Scientist: A phenylalanine on a helix of Exosporium protein C stands out at this site, a large aromatic ring with an acidic loop close by. The target sequence is: MKTIEVYTTNDKFVVRTEDFEPALLNKELNNGEITTVLIDYLIISRLDVKRVVVLDEIVDNSVKKVKVSLRNGQSVEIPVEADFDIKFLNAQLNSSSVTTVLIGSNIYQKFEVVQVVLIKEEPKEPEQPPVTEPEQPTDPVTPPTTEETPGTTEQL

The starting binder, a nanobody, is: QVQLVESGGGLVQAGDSLRLSCAASGRINDDYSMAWFRQAPGKEREFVAAIPLIVGTTYYADSVRGRFTISKDNAKNTVNLRMNSLKSEDTAIYYCAAERLATSYTTRYAKNYDYWGQGTQVTVSS

Predicted starting complex, target first:
Amino acid sequence: MKTIEVYTTNDKFVVRTEDFEPALLNKELNNGEITTVLIDYLIISRLDVKRVVVLDEIVDNSVKKVKVSLRNGQSVEIPVEADFDIKFLNAQLNSSSVTTVLIGSNIYQKFEVVQVVLIKEEPKEPEQPPVTEPEQPTDPVTPPTTEETPGTTEQL
Amino acid sequence: QVQLVESGGGLVQAGDSLRLSCAASGRINDDYSMAWFRQAPGKEREFVAAIPLIVGTTYYADSVRGRFTISKDNAKNTVNLRMNSLKSEDTAIYYCAAERLATSYTTRYAKNYDYWGQGTQVTVSS
């Protein structure tokens, strides 16, 4: 049983299904021979599907991850297989025949993807009990808290 | 529609080399990954090697890494499998397959492949 979110231009739908096959769905979303896709109870125009994201994905700290930044300003970390090939993804993002890409178990329209960063974990060193406070900056030199204040020159 | 036709199978002795070719009829563009799978009698079909055409990176099963080489010939629209240092356990029917819009992790699994050849027998005698 998987819970997925299907994002269209103006709507978000929640689907619970036992038969989620994201690689197959991504192939349908890129199939110029069809007009709509069926996702459980949803019939959606193929080109209106912006994102399909899985919510109950198991994340292991030892797995390779990517950070995906989206056009709406959100970022998400997505676990990927050990043999994930960022060059392969880059080539698909640059292909004129590709509408959506599969990253991990999630599907994104190509133009929703602004940035993909491969996160490489360093080997974990044995932990030592702290015996003294490590050298670290004292409070006043830390960057200020970045809270927005009204009236900045930020533009929409 | 894509049709795939394998050739180059046969009977060889252990230690020999053999080259398989897979000819595609129809339009194969850069969106495809081409692969070889094999099936020995009484066993499940297993992944051998793949080459996604959009990037050209090659993937191999551990049992064949260093002995087999997958390559593409764009002029002939063929994908070849050069098999060196053959062993009796390489005996199988070898299938060419094509998957549209593969990823690095879908390319190893037969269920993701859209088109299949009819297979060519490779027999390695000891």

Colleague: Both chains are numbered sequentially, with no antibody scheme. None of these binders has been made or assayed, so structures and outcomes alike are computed.

Scientist: In the first round, binder Ile54 in CDR2 lies against target Phe88, Ala91 and Gln92, and the backbone of Ala102 in CDR3 hydrogen-bonds to Gln92. Would Ile54→Asp/Ala102→Gly make the binder better?

Colleague: Probably not; it looks worse, and no reliable pose emerges. A charge on a greasy patch could be costly, as could a floppier CDR3, but the effects can't be separated.

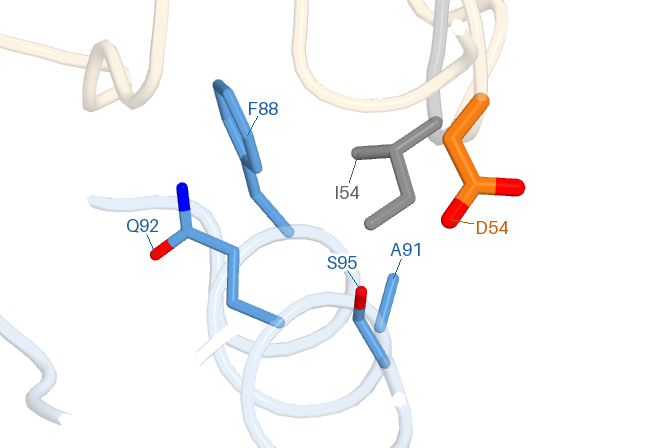
Ile54→Asp overlaid on the earlier pose near target Phe88, Ala91, Gln92 and Ser95, with the old side chain gray, the new one orange and target residues blue. These views use one predicted model apiece and draw its polar contacts as dashes; some don't hold up in repeat predictions, and the text doesn't count them.

Scientist: Binder Pro52 in CDR2 also rests on target Phe88. In what direction, if any, would Pro52→Leu move binding?

Colleague: Downward, by prediction, with the placement left uncertain. Proline's compact ring may shape the loop around the phenylalanine in a way leucine cannot.

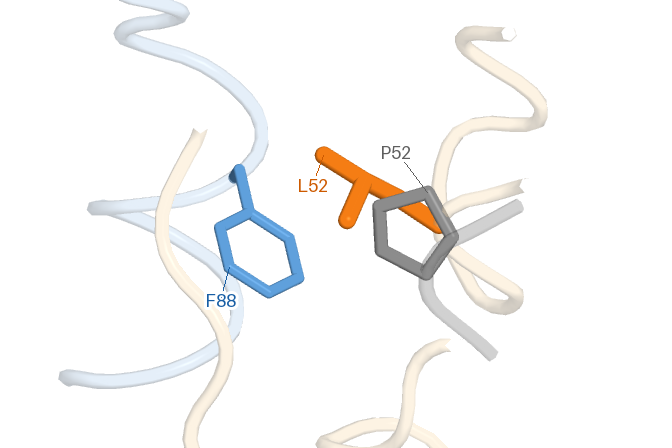
Pro52→Leu beside target Phe88.

Scientist: Next, Pro52→Val/Arg108→Ala changes that proline along with a CDR3 arginine salt-bridged to target Asp83. Does binding rise?

Colleague: No, it is predicted to fall, again without a trustworthy pose. That fits a need for proline, though removing the charge pair could also be responsible.

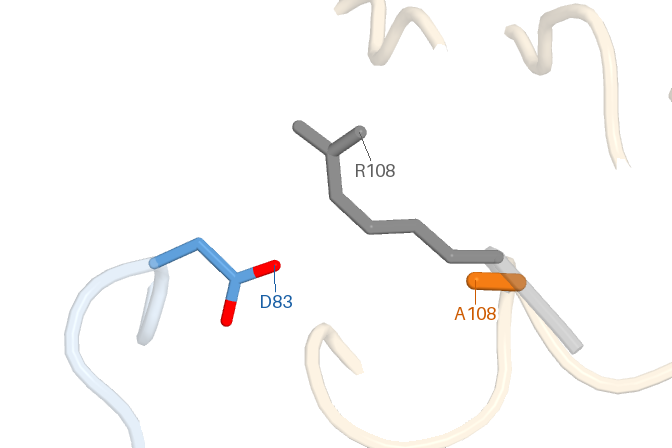
Arg108→Ala beside target Asp83.

Scientist: Leu101 in the binder's CDR3 touches target Lys27 and Asn30. Is the design improved by Leu101→Tyr?

Colleague: It appears so, greatly, and this becomes the incumbent. Tyrosine keeps those contacts and adds a hydrogen bond to Asn30's backbone. The pose shifts, bringing binder Val55 against target Ala91 and breaking binder Asp114's salt bridge with Lys27. A broad ring with a polar tip probably suits this polar helix end.

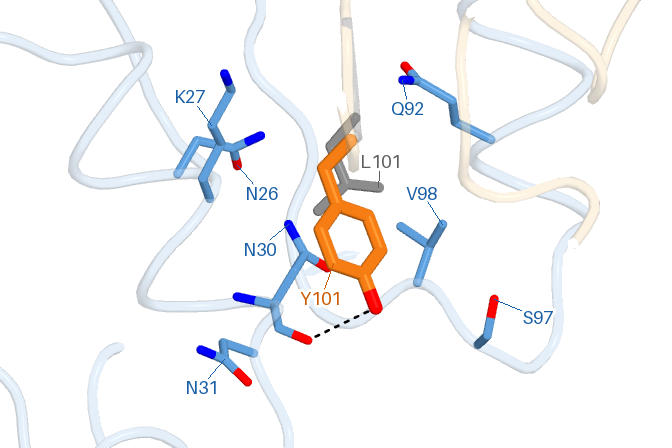
Leu101→Tyr among target Asn26, Lys27, Asn30 and Asn31.

Scientist: With Tyr101 carried forward, would Ile54→Leu help, where isoleucine meets target Phe88, Ala91 and Gln92?

Colleague: Probably not; it looks worse. Leucine still meets Ala91 and Gln92 but loses Phe88. The side chains are equal in size, so the position of the branch seems to matter.

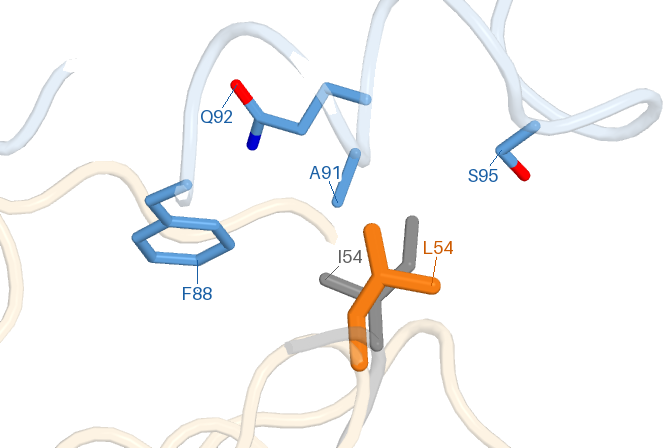
Ile54→Leu near target Phe88, Ala91 and Gln92.

Scientist: Binder Tyr101 leans on target Lys27 and Asn30 and bonds to the latter's backbone. Which way does Tyr101→Thr move binding?

Colleague: Sharply downward, in the prediction. Threonine touches both residues, and its backbone hydrogen-bonds to Lys27, but the bond to Asn30 disappears. A hydroxyl apparently isn't enough without the ring's reach and surface.

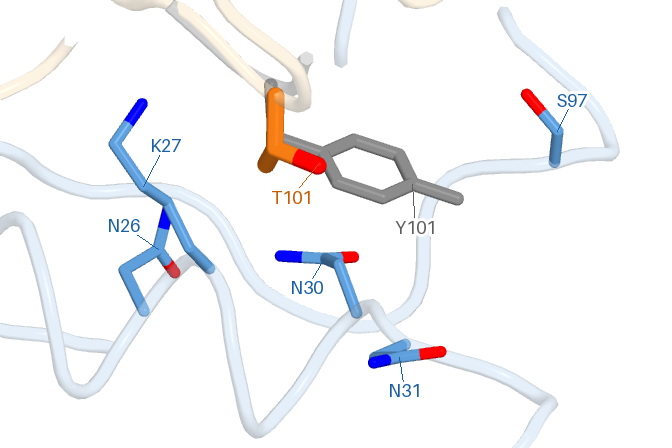
Tyr101→Thr near target Lys27 and Asn30.

Scientist: Tyr59 in CDR2 hydrogen-bonds to target Asp85, while Asp114 in CDR3 only grazes target Lys27. Does binding rise after Tyr59→Arg/Asp114→Gly?

Colleague: No, a steep fall is expected. Arginine forms a salt bridge with Asp85 and bonds to target Asp83's backbone, while glycine makes no lasting contact. Binder Val55 loses target Ala91, and binder Tyr105 loses target Phe84. Either substitution might disturb the fit enough to outweigh the new charge pair.

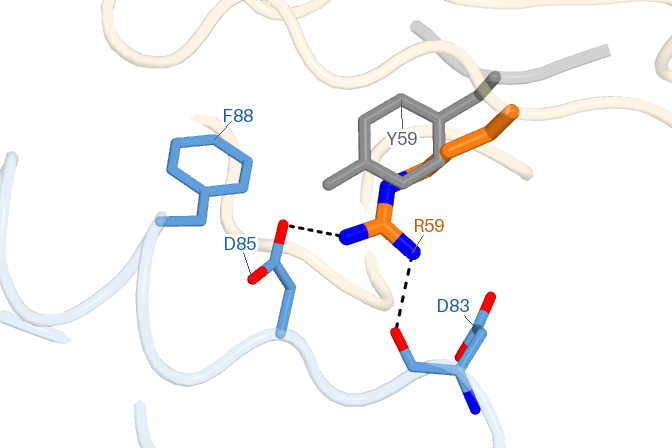
Tyr59→Arg near target Asp83, Asp85 and Phe88.

Scientist: Val55 in CDR2 sits against target Lys87, Phe88 and Ala91. Is the binder improved by Val55→Trp?

Colleague: It appears not; predicted binding worsens badly. Tryptophan trades Ala91 for target Asp85. Binder Tyr101 gains target Val98 and the Asp114 salt bridge returns, but binder Tyr105 leaves target Leu102. The bulky ring probably forces the loops to sit differently.

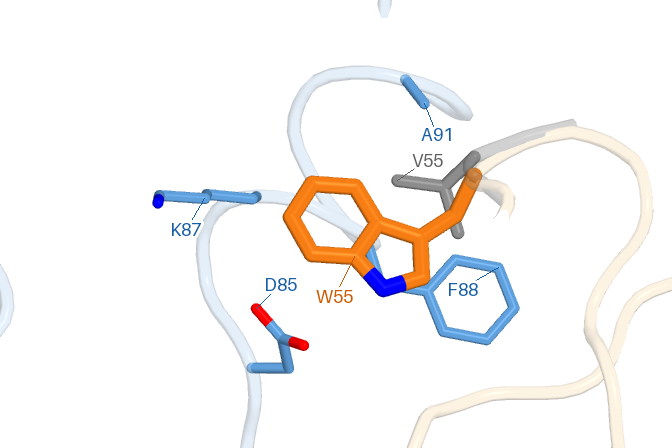
Val55→Trp among target Asp85, Lys87, Phe88 and Ala91.

Scientist: Ser104 in CDR3 hydrogen-bonds to the backbone of target Asp83 and Asp85 and nestles against Phe84 and Asp85. Would Ser104→Ala be better?

Colleague: Probably not; it looks worse. Alanine merely brushes those residues and Phe88. The missing hydroxyl is the likely cause, since a methyl group cannot satisfy the loop's polar backbone.

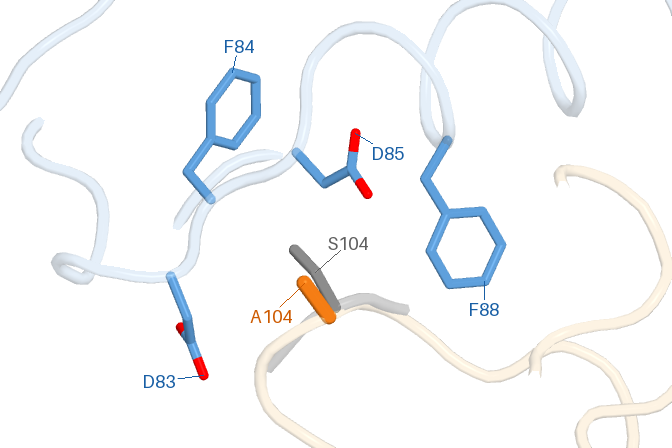
Ser104→Ala beside target Asp83, Phe84, Asp85 and Phe88.

Scientist: Tyr59→Phe removes the binder hydroxyl that bonds to target Asp85. In what direction does binding go?

Colleague: It is predicted to stay about where it is, so tyrosine remains. The ring lies against Asp85 and Phe88. Binder Thr57 and Arg108 settle against target Asp85 and Asp83 respectively, while binder Ile54 loses target Gln92 and Ser104 loosens against Asp85. The hydrogen bond seems dispensable with the ring present.

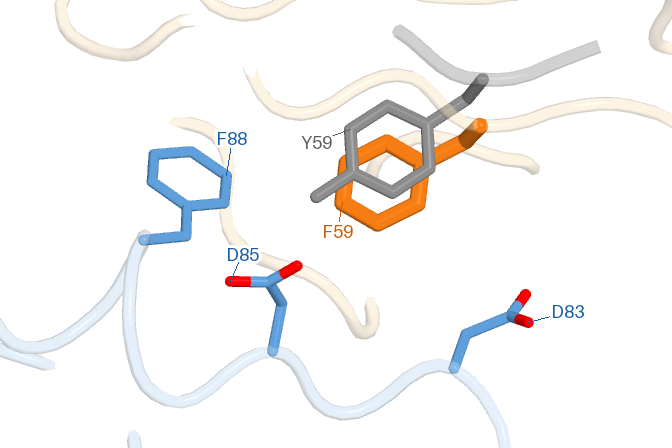
Tyr59→Phe near target Asp83, Asp85 and Phe88.

Scientist: Thr106 in CDR3 makes only glancing contact with target Ala23. Does Thr106→Lys raise binding?

Colleague: No, the computed binding drops heavily. Lysine just skims target Glu81, without a salt bridge. Binder Thr103 gains target Ala23 and Asp114 pairs with Lys27 again, but binder Ser104 exchanges its hold on target Asp85 for contact with Phe88. Threonine may help maintain the loop shape that positions the serine.

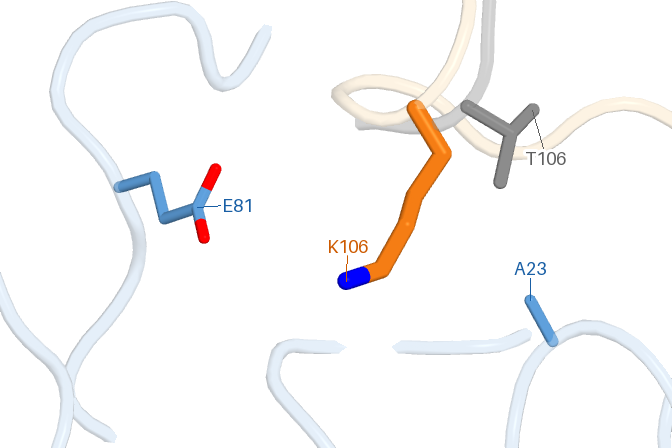
Thr106→Lys near target Ala23 and Glu81.

Scientist: Tyr101→Arg/Ser104→Gly replaces the binder's ring against target Lys27 and Asn30, and its serine bonded to the acidic loop. Is that an improvement?

Colleague: It appears not; the prediction is much worse and yields no dependable pose. Arginine would put a positive charge near Lys27, and glycine has no hydroxyl. Either could hurt.

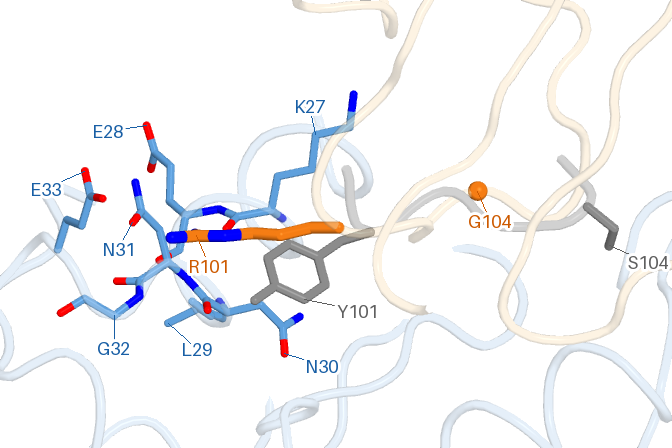
Tyr101→Arg/Ser104→Gly overlaid on the earlier pose, near target residues Lys27 through Glu33.

Scientist: Asn112 in CDR3 hydrogen-bonds through its backbone to target Lys27. Would Asn112→Tyr make the binder better?

Colleague: Probably, yes, and it takes over as the incumbent. Tyrosine spreads across target Ala23, Leu24 and Lys27. The old bond goes, but binder Arg100's backbone now bonds to Lys27. The gain likely comes from covering nonpolar surface on that helix.

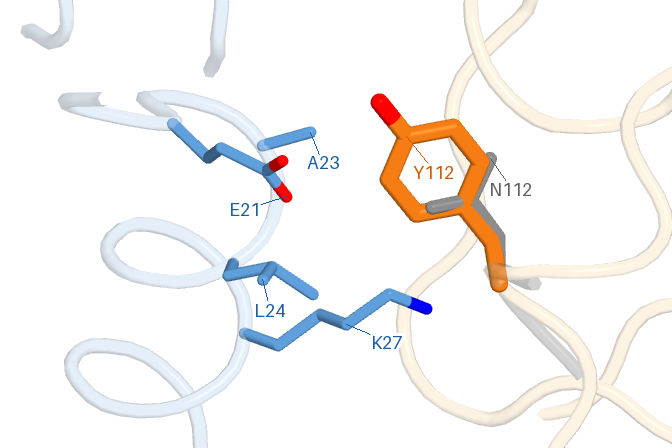
Asn112→Tyr beside target Glu21, Ala23, Leu24 and Lys27.

Scientist: Thr57 in CDR2 hardly reaches target Asp85, and Lys111 in CDR3 forms a salt bridge with target Glu21. Which way does Thr57→Ser/Lys111→Arg move binding?

Colleague: Upward, by prediction, so both join the two tyrosines in the incumbent. Serine hydrogen-bonds to Asp85, arginine preserves the Glu21 bridge, and binder Ala102 gains contact with target Phe88. Both suit acidic partners, but neither can be credited alone.

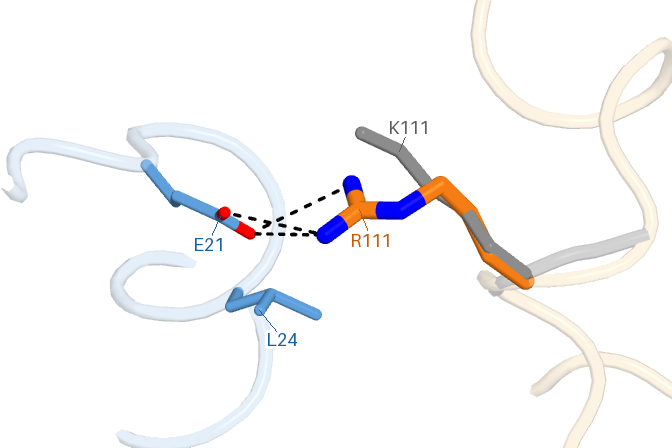
Lys111→Arg near target Glu21 and Leu24.

Scientist: Thr103 in CDR3 rests against target Leu102. Does binding rise after Thr103→Ser?

Colleague: No, it stays roughly flat in the model, and threonine is kept. Serine only brushes Leu102 and Phe88, suggesting that the lost methyl contributes little.

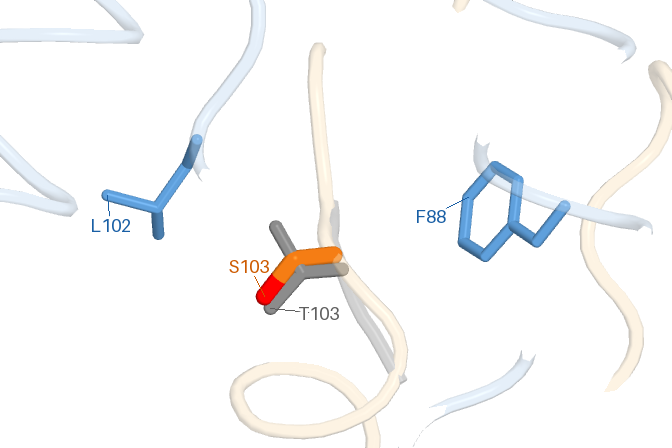
Thr103→Ser near target Phe88 and Leu102.

Scientist: Binder Val55 still contacts target Lys87, Phe88 and Ala91. Is the design improved by Val55→Gln?

Colleague: It appears not; predicted binding hardly changes, so valine stays. Glutamine gives up Lys87 but keeps Phe88 and Ala91. A flexible polar chain seems to fit where tryptophan's rigid bulk does not.

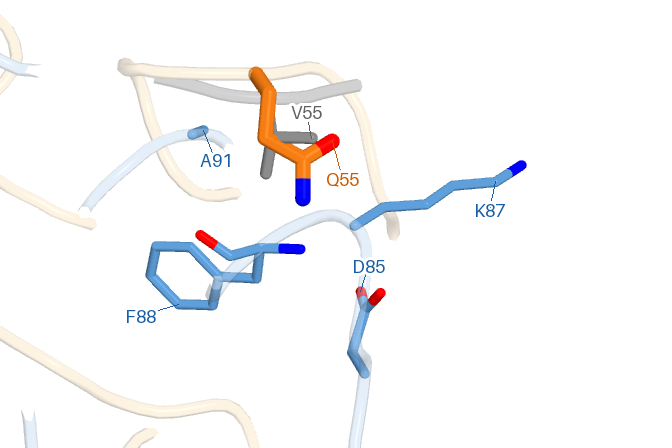
Val55→Gln among target Asp85, Lys87, Phe88 and Ala91.

Scientist: Asp31 in the binder's CDR1 hydrogen-bonds to target Ser97. Would Asp31→Leu be better?

Colleague: Probably not; it looks far worse. Leucine finds no stable partner, and the pose shifts. Binder Tyr32 and Tyr101 gain target Val98 and Asn31 respectively, and binder Ser57's backbone bonds to target Asp85. However, binder Val55 leaves target Lys87 and Phe88, and Tyr59 loses its Asp85 bond. The aspartate may help hold the whole binder in register.

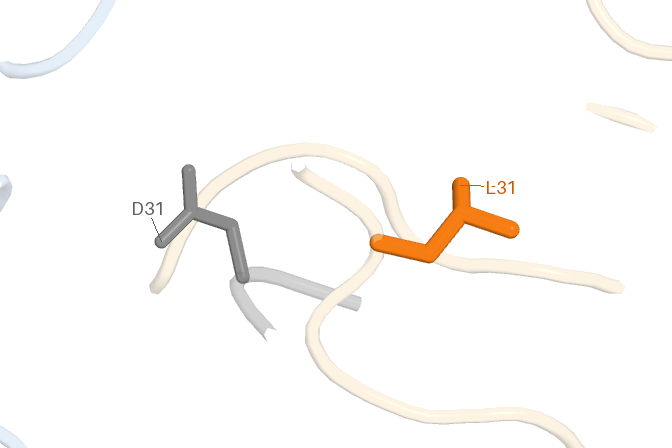
Asp31→Leu with the earlier binder overlaid on the new pose and no target residue close enough to draw.

Scientist: Which design is best overall?

Colleague: The one carrying Thr57→Ser/Leu101→Tyr/Lys111→Arg/Asn112→Tyr. It is predicted to bind far better than the start, with a confidently modelled interface: QVQLVESGGGLVQAGDSLRLSCAASGRINDDYSMAWFRQAPGKEREFVAAIPLIVGSTYYADSVRGRFTISKDNAKNTVNLRMNSLKSEDTAIYYCAAERYATSYTTRYARYYDYWGQGTQVTVSS

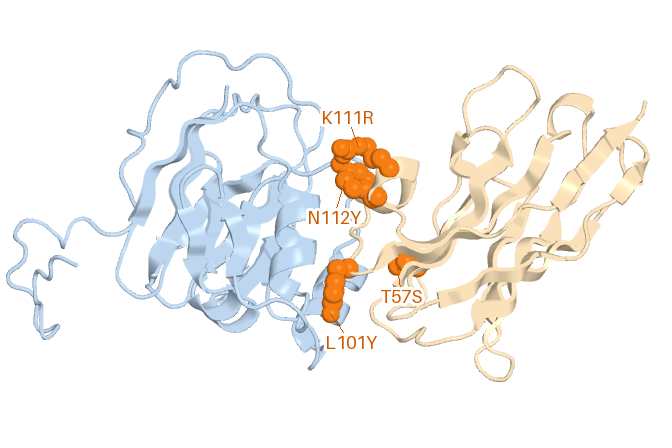
The final complex, with the target pale blue, the binder pale orange and side chains that differ from the start as orange spheres.

Scientist: What does this target want from a binder?

Colleague: The predictions favor tyrosines at binder positions 101 and 112, covering the target helix around Lys27, which also pairs with binder Glu99. Around target Phe88, they favor the close fit of binder Pro52 and Ile54, with a modest side chain at 55.

They also favor polar partners: binder Ser104 for the acidic loop's backbone and Asp31 for target Ser97. Binder Ser57 meets target Asp85, and Arg108 and Arg111 meet target Asp83 and Glu21, though their separate contributions are unknown. Position 59 accepts tyrosine or phenylalanine, and 103 threonine or serine.

They argue against leucine at binder positions 31, 52 or 54, tryptophan at 55, lysine at 106, shrinking 101 to threonine, and removing the hydroxyl at 104.